Student: The target is the PEPxxWA-CTERM sorting domain-containing protein from Sphingomonas aliaeris.

Target sequence: MKMMNKALLGAAVAVSALSAATPALATVYVVNRTIGGASVIGTITTDSTIGVIREGNITDFSLTFDGSAGPLTANKATGTTIVVGSALVASATEMTFDYSSSENGLILGMNDFSAFLCSVSVDISCTGGDKGVTQIIYNNAAFIQPLTGVQAFATVATAAVPEPATWGMMIAGFGVMGAALRTRRRTMKVAFG

Starting antibody Fv, numbered sequentially along each chain: VH: EVQLVQSGGGLVQPGRSLRLSCTASGFTSRNYSESWVRQAPGKGLEWVGFILNLLRRTTTEYAASVKGRFTISRDDSKSIAYLQMNSLKTEDTAVYYCTRYENYITYWGQGTLVTVSS VL: DVVMTQSPLSLPVTPGEPASISCRSSQSYLNSDGDSLLDWYLQKPGQSPQLLIYLESNRFSGVPDRFSGSGSGTDFTLKISRVEAEDVGVYYCMQGTFYKPPTFGPGTKVDIK

Computed backbone of the complex, before any changes:
Amino acid sequence: MKMMNKALLGAAVAVSALSAATPALATVYVVNRTIGGASVIGTITTDSTIGVIREGNITDFSLTFDGSAGPLTANKATGTTIVVGSALVASATEMTFDYSSSENGLILGMNDFSAFLCSVSVDISCTGGDKGVTQIIYNNAAFIQPLTGVQAFATVATAAVPEPATWGMMIAGFGVMGAALRTRRRTMKVAFG
Amino acid sequence: EVQLVQSGGGLVQPGRSLRLSCTASGFTSRNYSESWVRQAPGKGLEWVGFILNLLRRTTTEYAASVKGRFTISRDDSKSIAYLQMNSLKTEDTAVYYCTRYENYITYWGQGTLVTVSS
Amino acid sequence: DVVMTQSPLSLPVTPGEPASISCRSSQSYLNSDGDSLLDWYLQKPGQSPQLLIYLESNRFSGVPDRFSGSGSGTDFTLKISRVEAEDVGVYYCMQGTFYKPPTFGPGTKVDIK
């Protein structure tokens, strides 16, 4: 009985190796926008889907909104992600939004709407009046940029995390503790929680 | 040509329920920001509740005095907002207004009297 | 939460004289042009509130030019250059955005002396 318990503990060690899940692909896009006196700078992280980006394809974001009242930061864990329709499209080099489309919108920002980025097609508005725009809401003010057609929204900061499986296998080969400590600080490990 | 037309209201006893309706017409935006505001006899305007639709996501917020008793809902196909008022108290006696914010303008319904009295 | 105050709470007036009402908010909401999202309403006896001023200083359609709004930061003023008998009622300031609920001042009752 006691040796069978040690074998079960050995199986628990094997379960620990299985819990080192295959890293999912992630692609990071940079947002850098200034509209009037407000800016939004940061990243949108996807599951590396090429083509139409739905809300579920956005795995994280980290945005800093800045202006006269100083920086405000939002991310997916503490913020709001809304994607409506099919106008948000990712390629290997950029993410685009079609402002001349219909029934499309995007919001990334704080849960209390103190700061957020909103892009909408010609038939939807972010805050009541303006359609076919990108808006930065910052410190309860709206900063509005009218746009038409398909426009670049964000650009790839780096290639899709090009070797998450390769990095995972090399890290596993060296040993778990050093690699695990470094990977604990990345949002990619949150996806396996 | 924009309008908010209210219906419902009346006299009810404490502990009972009532539903108010607000029909919106002439508004162009599919997103909406709508509130219920009440005014007790001889008192000021008091915000009661808020329903926000932003990119097809709906959120609600309520004043502490009504939270858990009042519920805002909407039939978006008919543009009708509802205020469901449960467990009514005498201090809920007021004229109830629906409002809608669009393009920096707050539009008001005509008001509906609710009297809660034993 | 935004707290709104008004001064005075009661304002007896003589027809033909100017009147002034102050409003203060704990926080100023702005549009992208820097205009405060502050409205003024008049509620005449037995009626619903009527919009007078929006975006701090813009007169709503049909509002007489004797009404004017101004402000700086979190302090706002409604002025009536010559009060008329039809101006009797309660004046409210209100602040709100599309994404946040409105908040109201306590009201200023304007009456003929």

Tutor: All structures and outcomes here are computed by a structural model and have not been measured.

Student: The first variant has heavy-chain N31->Q and L55->Y. N31 hydrogen-bonds to the backbone of target S125, and L55 lies against target I82, G105, L106 and I107. What happens?

Tutor: It is predicted to bind far more weakly. Q31 makes no lasting contact, Y55 trades target G105 and L106 for V84 and I124, and heavy-chain R56 loses its salt bridge to target E103. Both side chains grow, so either may be too long for its site.

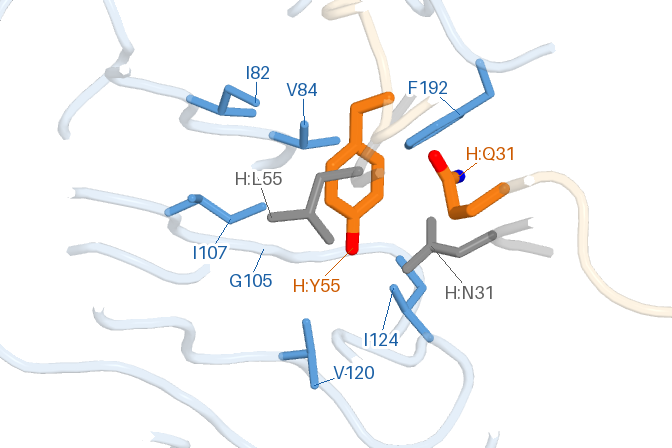
Heavy-chain L55->Y and N31->Q near target I82, V84, I107 and I124, with old side chains gray, new ones orange and target residues blue. Here and below, any dashes link polar atoms that lie close in one sampled model; only those that persist from model to model count as bonds in the text.

Student: What about heavy-chain T28->S with light-chain N31->S? The old residues only graze target K131 and A142, respectively.

Tutor: Predicted binding is essentially unchanged, so the starting design remains the running best. The serines graze the same residues, suggesting that these peripheral side chains contribute little.

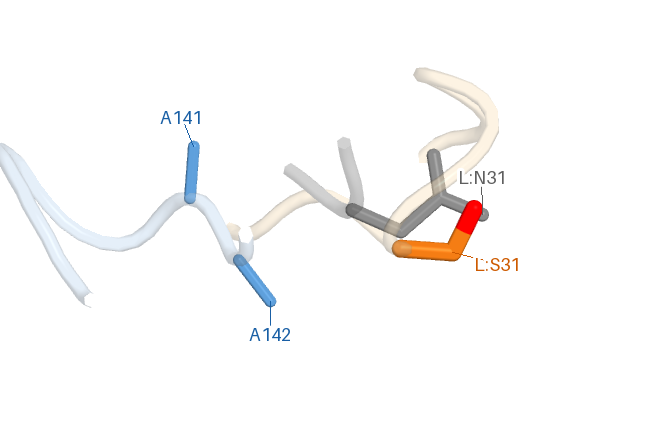
Light-chain N31->S beside target A141 and A142.

Student: Heavy-chain N103 rests on target G129, and light-chain K100 hydrogen-bonds to the backbone of target D112. How do N103->D and K100->S fare?

Tutor: They are predicted to impair binding. The antibody shifts, D103 only brushes G129, S100 has no steady partner, and light-chain S32 loses its backbone bond to target A142. Serine probably cannot match lysine's reach, and the added acid may be unwelcome near target D130.

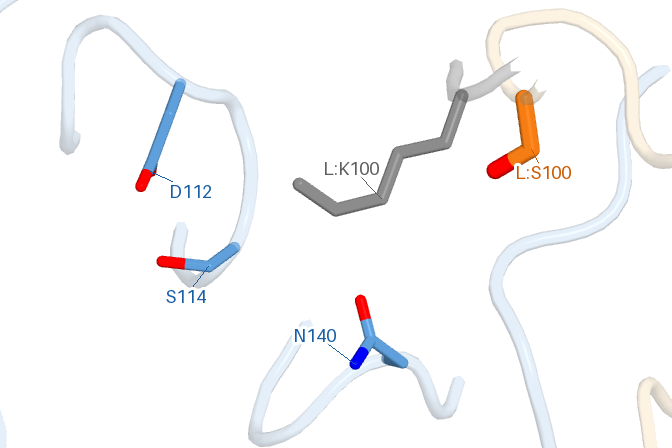
Light-chain K100->S with target D112, S114 and N140.

Student: Take heavy-chain N31->Y with light-chain S32->V. N31 bonds to target S125, and S32 forms that backbone bond with target A142.

Tutor: This variant ranks worse. Y31 meets target I124 and V32 meets target I144, but both hydrogen bonds disappear, as does the salt bridge from heavy-chain R30 to target E103. The new hydrophobic contacts apparently fail to repay the polar ones.

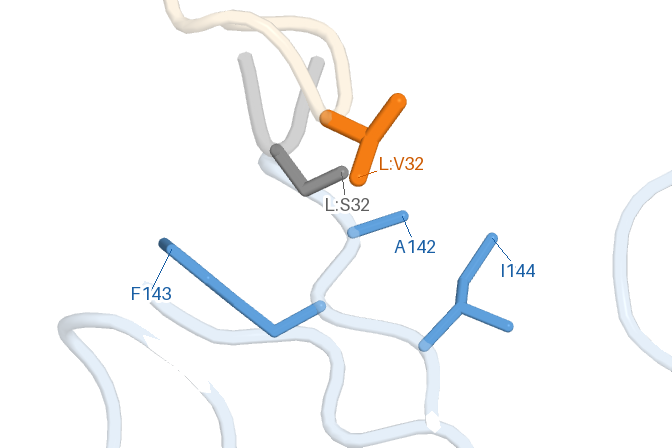
Light-chain S32->V near target A142, F143 and I144.

Student: And heavy-chain S29->E with T58->V? S29 skims target S125 and G128, while T58 has no regular contact.

Tutor: The pair is predicted to bind more tightly and becomes the running best. E29 hydrogen-bonds to S125 and forms a salt bridge with target K131, while V58 stays clear of the target. Heavy-chain R57 gains a bond to the backbone of target T81, though light-chain S32 loses its bond to target A142. A longer, acidic side chain reaching the lysine is a plausible cause, but V58's share is unknown.

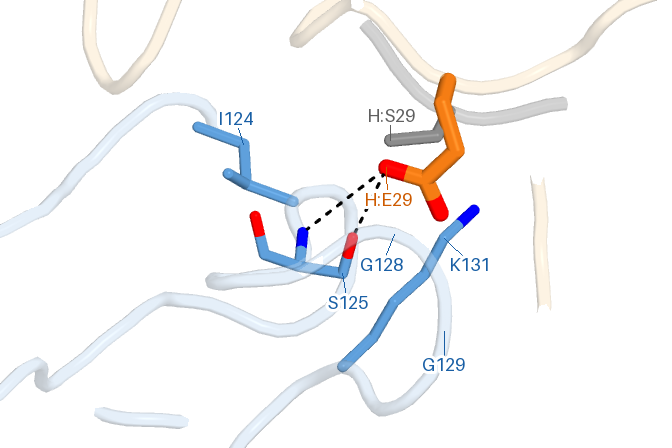
Heavy-chain S29->E with target S125, G128 and K131.

Student: Suppose heavy-chain E29->Y replaces that partner of target S125 and K131, while heavy-chain Y104->F alters a residue just touching target D130.

Tutor: That is computed to be strongly unfavorable. Neither new ring holds a contact, the pose moves, and heavy-chain N31 loses target S125. Light-chain F98 gains target I137, A141 and A142, evidently without compensating. Removing the charge pair may have loosened this end of the interface.

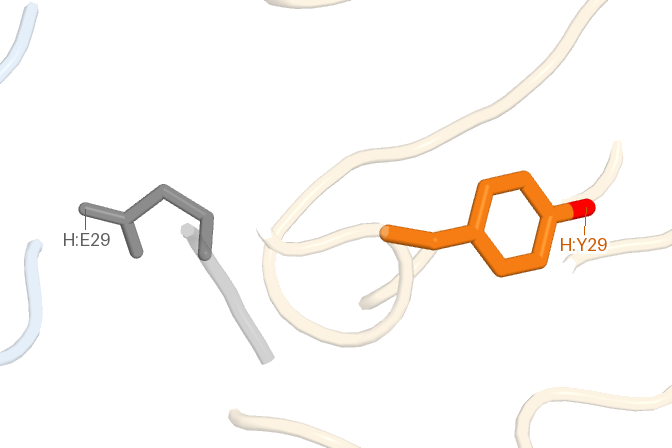
Heavy-chain E29->Y, with the old binder laid onto the new pose and no target residue close enough to draw.

Student: In the running best, heavy-chain L55 touches target I82, G105, L106, I107 and I124, and light-chain S32 touches target I144. What do L55->D and S32->L do?

Tutor: The variant ranks far worse, and the model cannot place it reliably, so its contacts are unknown. Burying aspartate against hydrophobic strands should be costly because it must shed water without gaining a charged partner. L32 could also contribute.

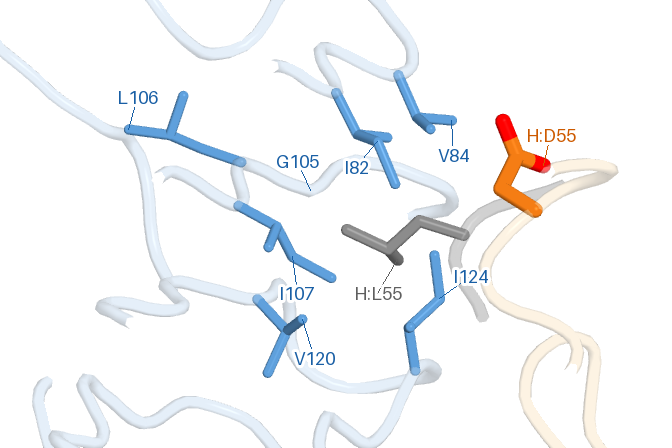
Heavy-chain L55->D among target I82, G105, L106, I107 and I124.

Student: Next comes heavy-chain L54->F with light-chain Y99->D. L54 contacts target I107, F113 and C126, and Y99 contacts target F113, F116, T127 and I137.

Tutor: Binding is predicted to be much weaker, with no trustworthy arrangement of the complex. Aspartate presumably suits Y99's largely hydrophobic site poorly, and phenylalanine may crowd L54's, but the effects cannot be separated.

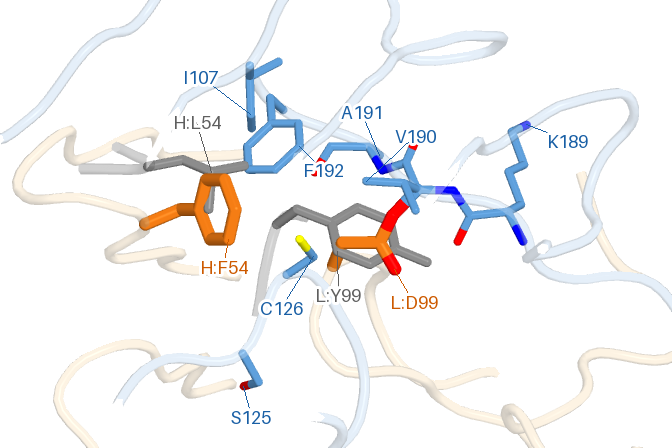
Heavy-chain L54->F and light-chain Y99->D, with target residues including I107, S125 and C126.

Student: How about heavy-chain R30->P and L55->V? R30 lies along target E103 and forms a salt bridge with it, and L55 occupies the patch around target I82 and I107.

Tutor: These mutations are predicted to impair binding. P30 merely brushes target D123 and I124. V55 gains target V84 but loses L106 and I124, and light-chain K100 switches from target D112 to N140. Proline cannot pair with an acid, and valine may underfill the patch.

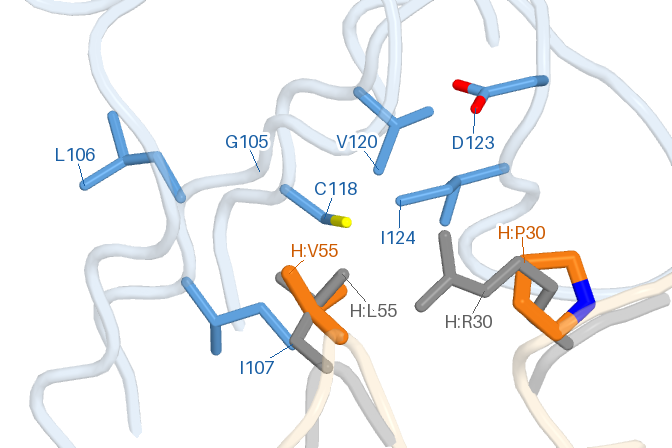
Heavy-chain L55->V and R30->P near target L106, I107, D123 and I124.

Student: Consider heavy-chain L55->F at that same patch, with heavy-chain E102->Y, where the glutamate grazes target G128.

Tutor: It ranks worse. F55 gains target V84 and V120 but loses L106, and Y102 still only grazes G128. Hydrogen bonds to target D130 and A142 appear elsewhere, yet heavy-chain R56 loses both target V84 and E103. R56 also loses that salt bridge alongside Y55, so a ring here may displace its neighbor.

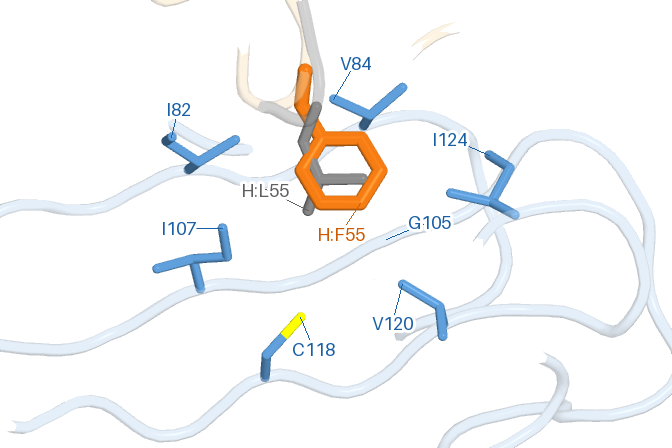
Heavy-chain L55->F among target I82, V84, I107, V120 and I124.

Student: Heavy-chain R56 touches target V84 and pairs with E103. Heavy-chain R57 touches target I82, pairs with E55 and bonds to the T81 backbone. What of R56->K with R57->Q?

Tutor: The variant is predicted to bind more weakly. The V84 and I82 contacts survive, but the salt bridges and hydrogen bond go. Glutamine lacks the charge, and lysine, although positive, may lack the reach and geometry of arginine's guanidinium group.

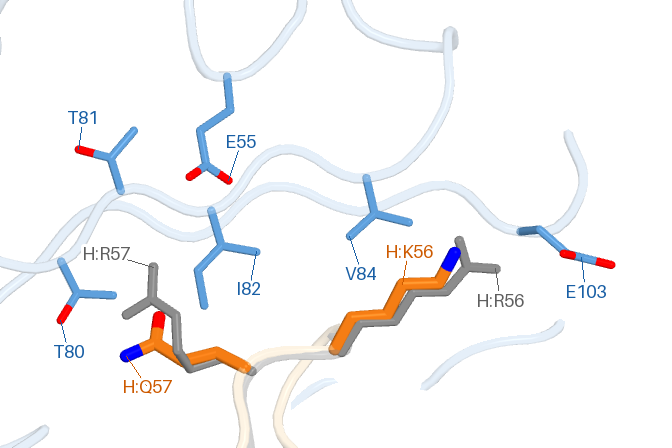
Heavy-chain R56->K and R57->Q with target E55, T81, I82, V84 and E103.

Student: What if heavy-chain E29->R is combined with L55->Y? E29 engages target S125 and K131, and L55 the hydrophobic strands.

Tutor: The combination is computed to be highly unfavorable, and its placement is too uncertain to read contacts from. Arginine would face a like charge at K131, and tyrosine may again be too bulky.

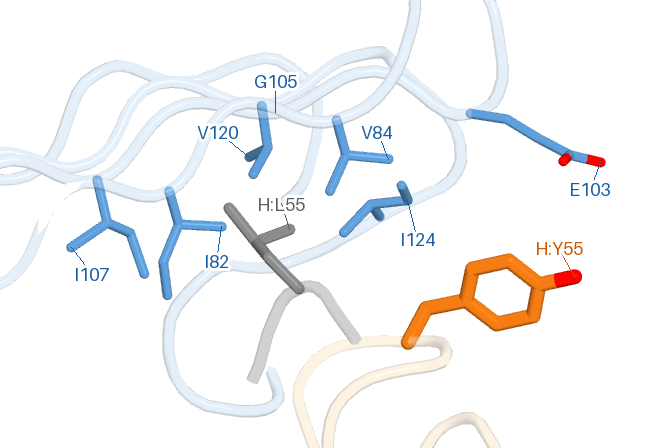
Heavy-chain L55->Y near target I82, V84, E103 and I107, with the variant laid onto the earlier design's pose.

Student: Now take light-chain L30->K and F98->L. L30 touches target A141 and makes backbone bonds with N140 and A142, while F98 covers target T127 and G128.

Tutor: This is predicted to improve binding and becomes the running best. K30 keeps the same contacts, as backbone bonding allows, and L98 keeps only T127. Heavy-chain R30 gains a salt bridge to target D123, heavy-chain Y104 settles against G128, and heavy-chain N103 moves its hydrogen bond from target G128 to G129. Contacts with target C126 and T81 are lost. The smaller leucine may let neighboring loops resettle, but the contacts give no clear explanation.

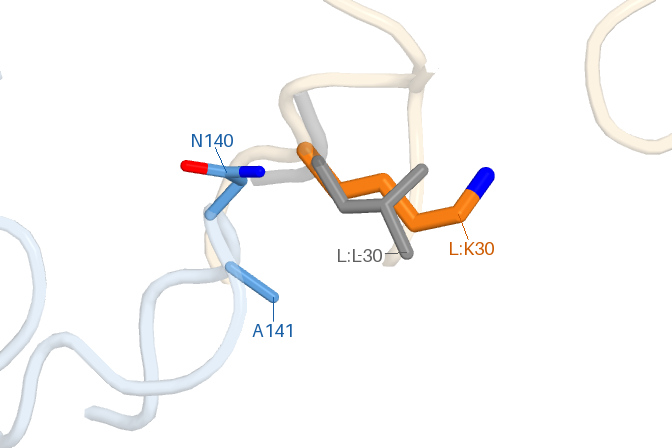
Light-chain L30->K beside target N140 and A141.

Student: Heavy-chain Y101 skims target T127, and light-chain Y29 leans on target N140. How do Y101->L and Y29->T compare?

Tutor: They rank far worse. The pose shifts, L101 skims target T127 and G128, and T29 hardly reaches N140 and A141. Light-chain T97 picks up N140, but light-chain K30 loses its bond there, and the new bonds to target D123 and G129 vanish. The rings may brace the loops more than their direct contacts suggest.

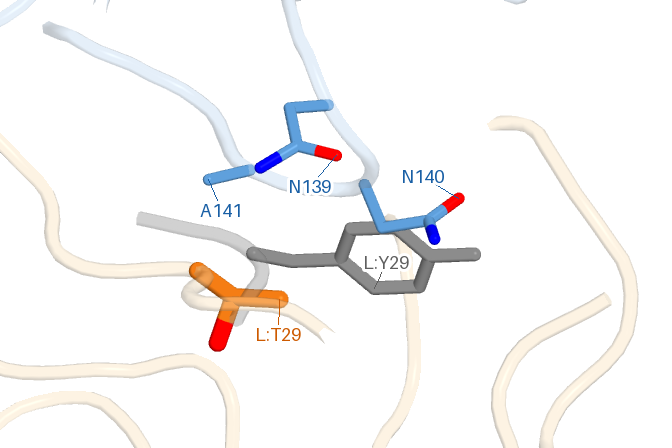
Light-chain Y29->T near target N139, N140 and A141, with the old binder laid onto the new pose.

Student: What follows from heavy-chain L54->I and light-chain G96->S? L54 now touches target I107 and F113, and G96 has no persistent contact.

Tutor: The variant is predicted to bind more tightly and takes over as the running best. I54 touches the same residues and S96 remains off the target, so contacts do not explain the gain. Either mutation might stiffen its loop.

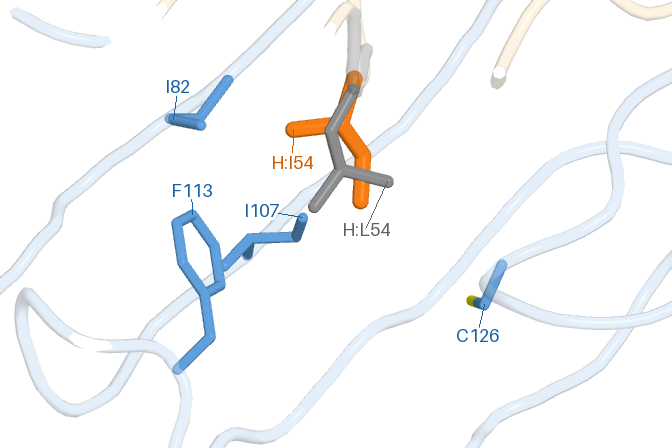
Heavy-chain L54->I with target I82, I107, F113 and C126.

Student: And heavy-chain N103->D with light-chain Y99->N? N103 now brushes target S125, G128 and G129, and Y99 sits against target F113, F116, T127 and I137.

Tutor: They are predicted to impair binding greatly. D103 makes a backbone bond with G128. N99 bonds to the F113 backbone and keeps I137, but gives up the other packing, while light-chain K30 loses target A141 and A142. Losing the aromatic ring is a likely cause, although D103 also appears in an earlier unfavorable variant.

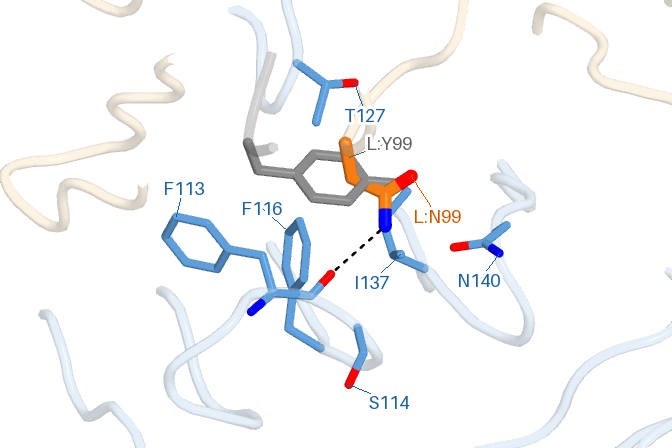
Light-chain Y99->N among target F113, F116, T127 and I137.

Student: Which design is best overall?

Tutor: The one carrying heavy-chain S29->E, L54->I and T58->V with light-chain L30->K, G96->S and F98->L. It ranks far better than the start, with a confidently predicted interface.

Its sequence is: VH: EVQLVQSGGGLVQPGRSLRLSCTASGFTERNYSESWVRQAPGKGLEWVGFILNILRRVTTEYAASVKGRFTISRDDSKSIAYLQMNSLKTEDTAVYYCTRYENYITYWGQGTLVTVSS VL: DVVMTQSPLSLPVTPGEPASISCRSSQSYKNSDGDSLLDWYLQKPGQSPQLLIYLESNRFSGVPDRFSGSGSGTDFTLKISRVEAEDVGVYYCMQSTLYKPPTFGPGTKVDIK

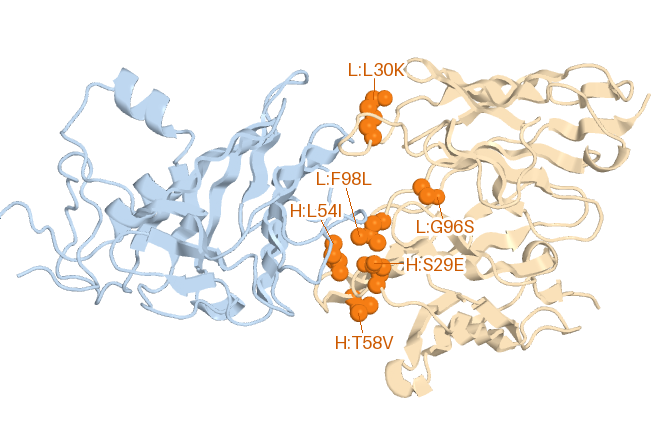
The whole final complex, with the target pale blue, the binder pale orange and side chains that differ from the start as orange spheres.

Student: What does this target want from a binder?

Tutor: The predictions favor a hydrophobic center: heavy-chain I54 against target I107 and F113, heavy-chain L55 on the strands from target I82 and G105 to I107, and aromatic light-chain Y99 against target F113, F116, T127 and I137.

Around it they favor matched charges, with heavy-chain E29 facing target K131, heavy-chain R30 and R56 facing E103, and heavy-chain R57 facing E55. Heavy-chain N31 and light-chain K100 bond to the target backbone at S125 and D112. Light-chain Y29 and K30 hold the target's N140 to A142 stretch, and light-chain L98 suffices at target T127.

They disfavor rings, valine or aspartate at heavy-chain 55, small polar residues at light-chain 99, aspartate at heavy-chain 103, broken salt bridges, and replacing heavy-chain Y101 together with light-chain Y29. Because every variant changes two residues, each single-position preference remains an inference.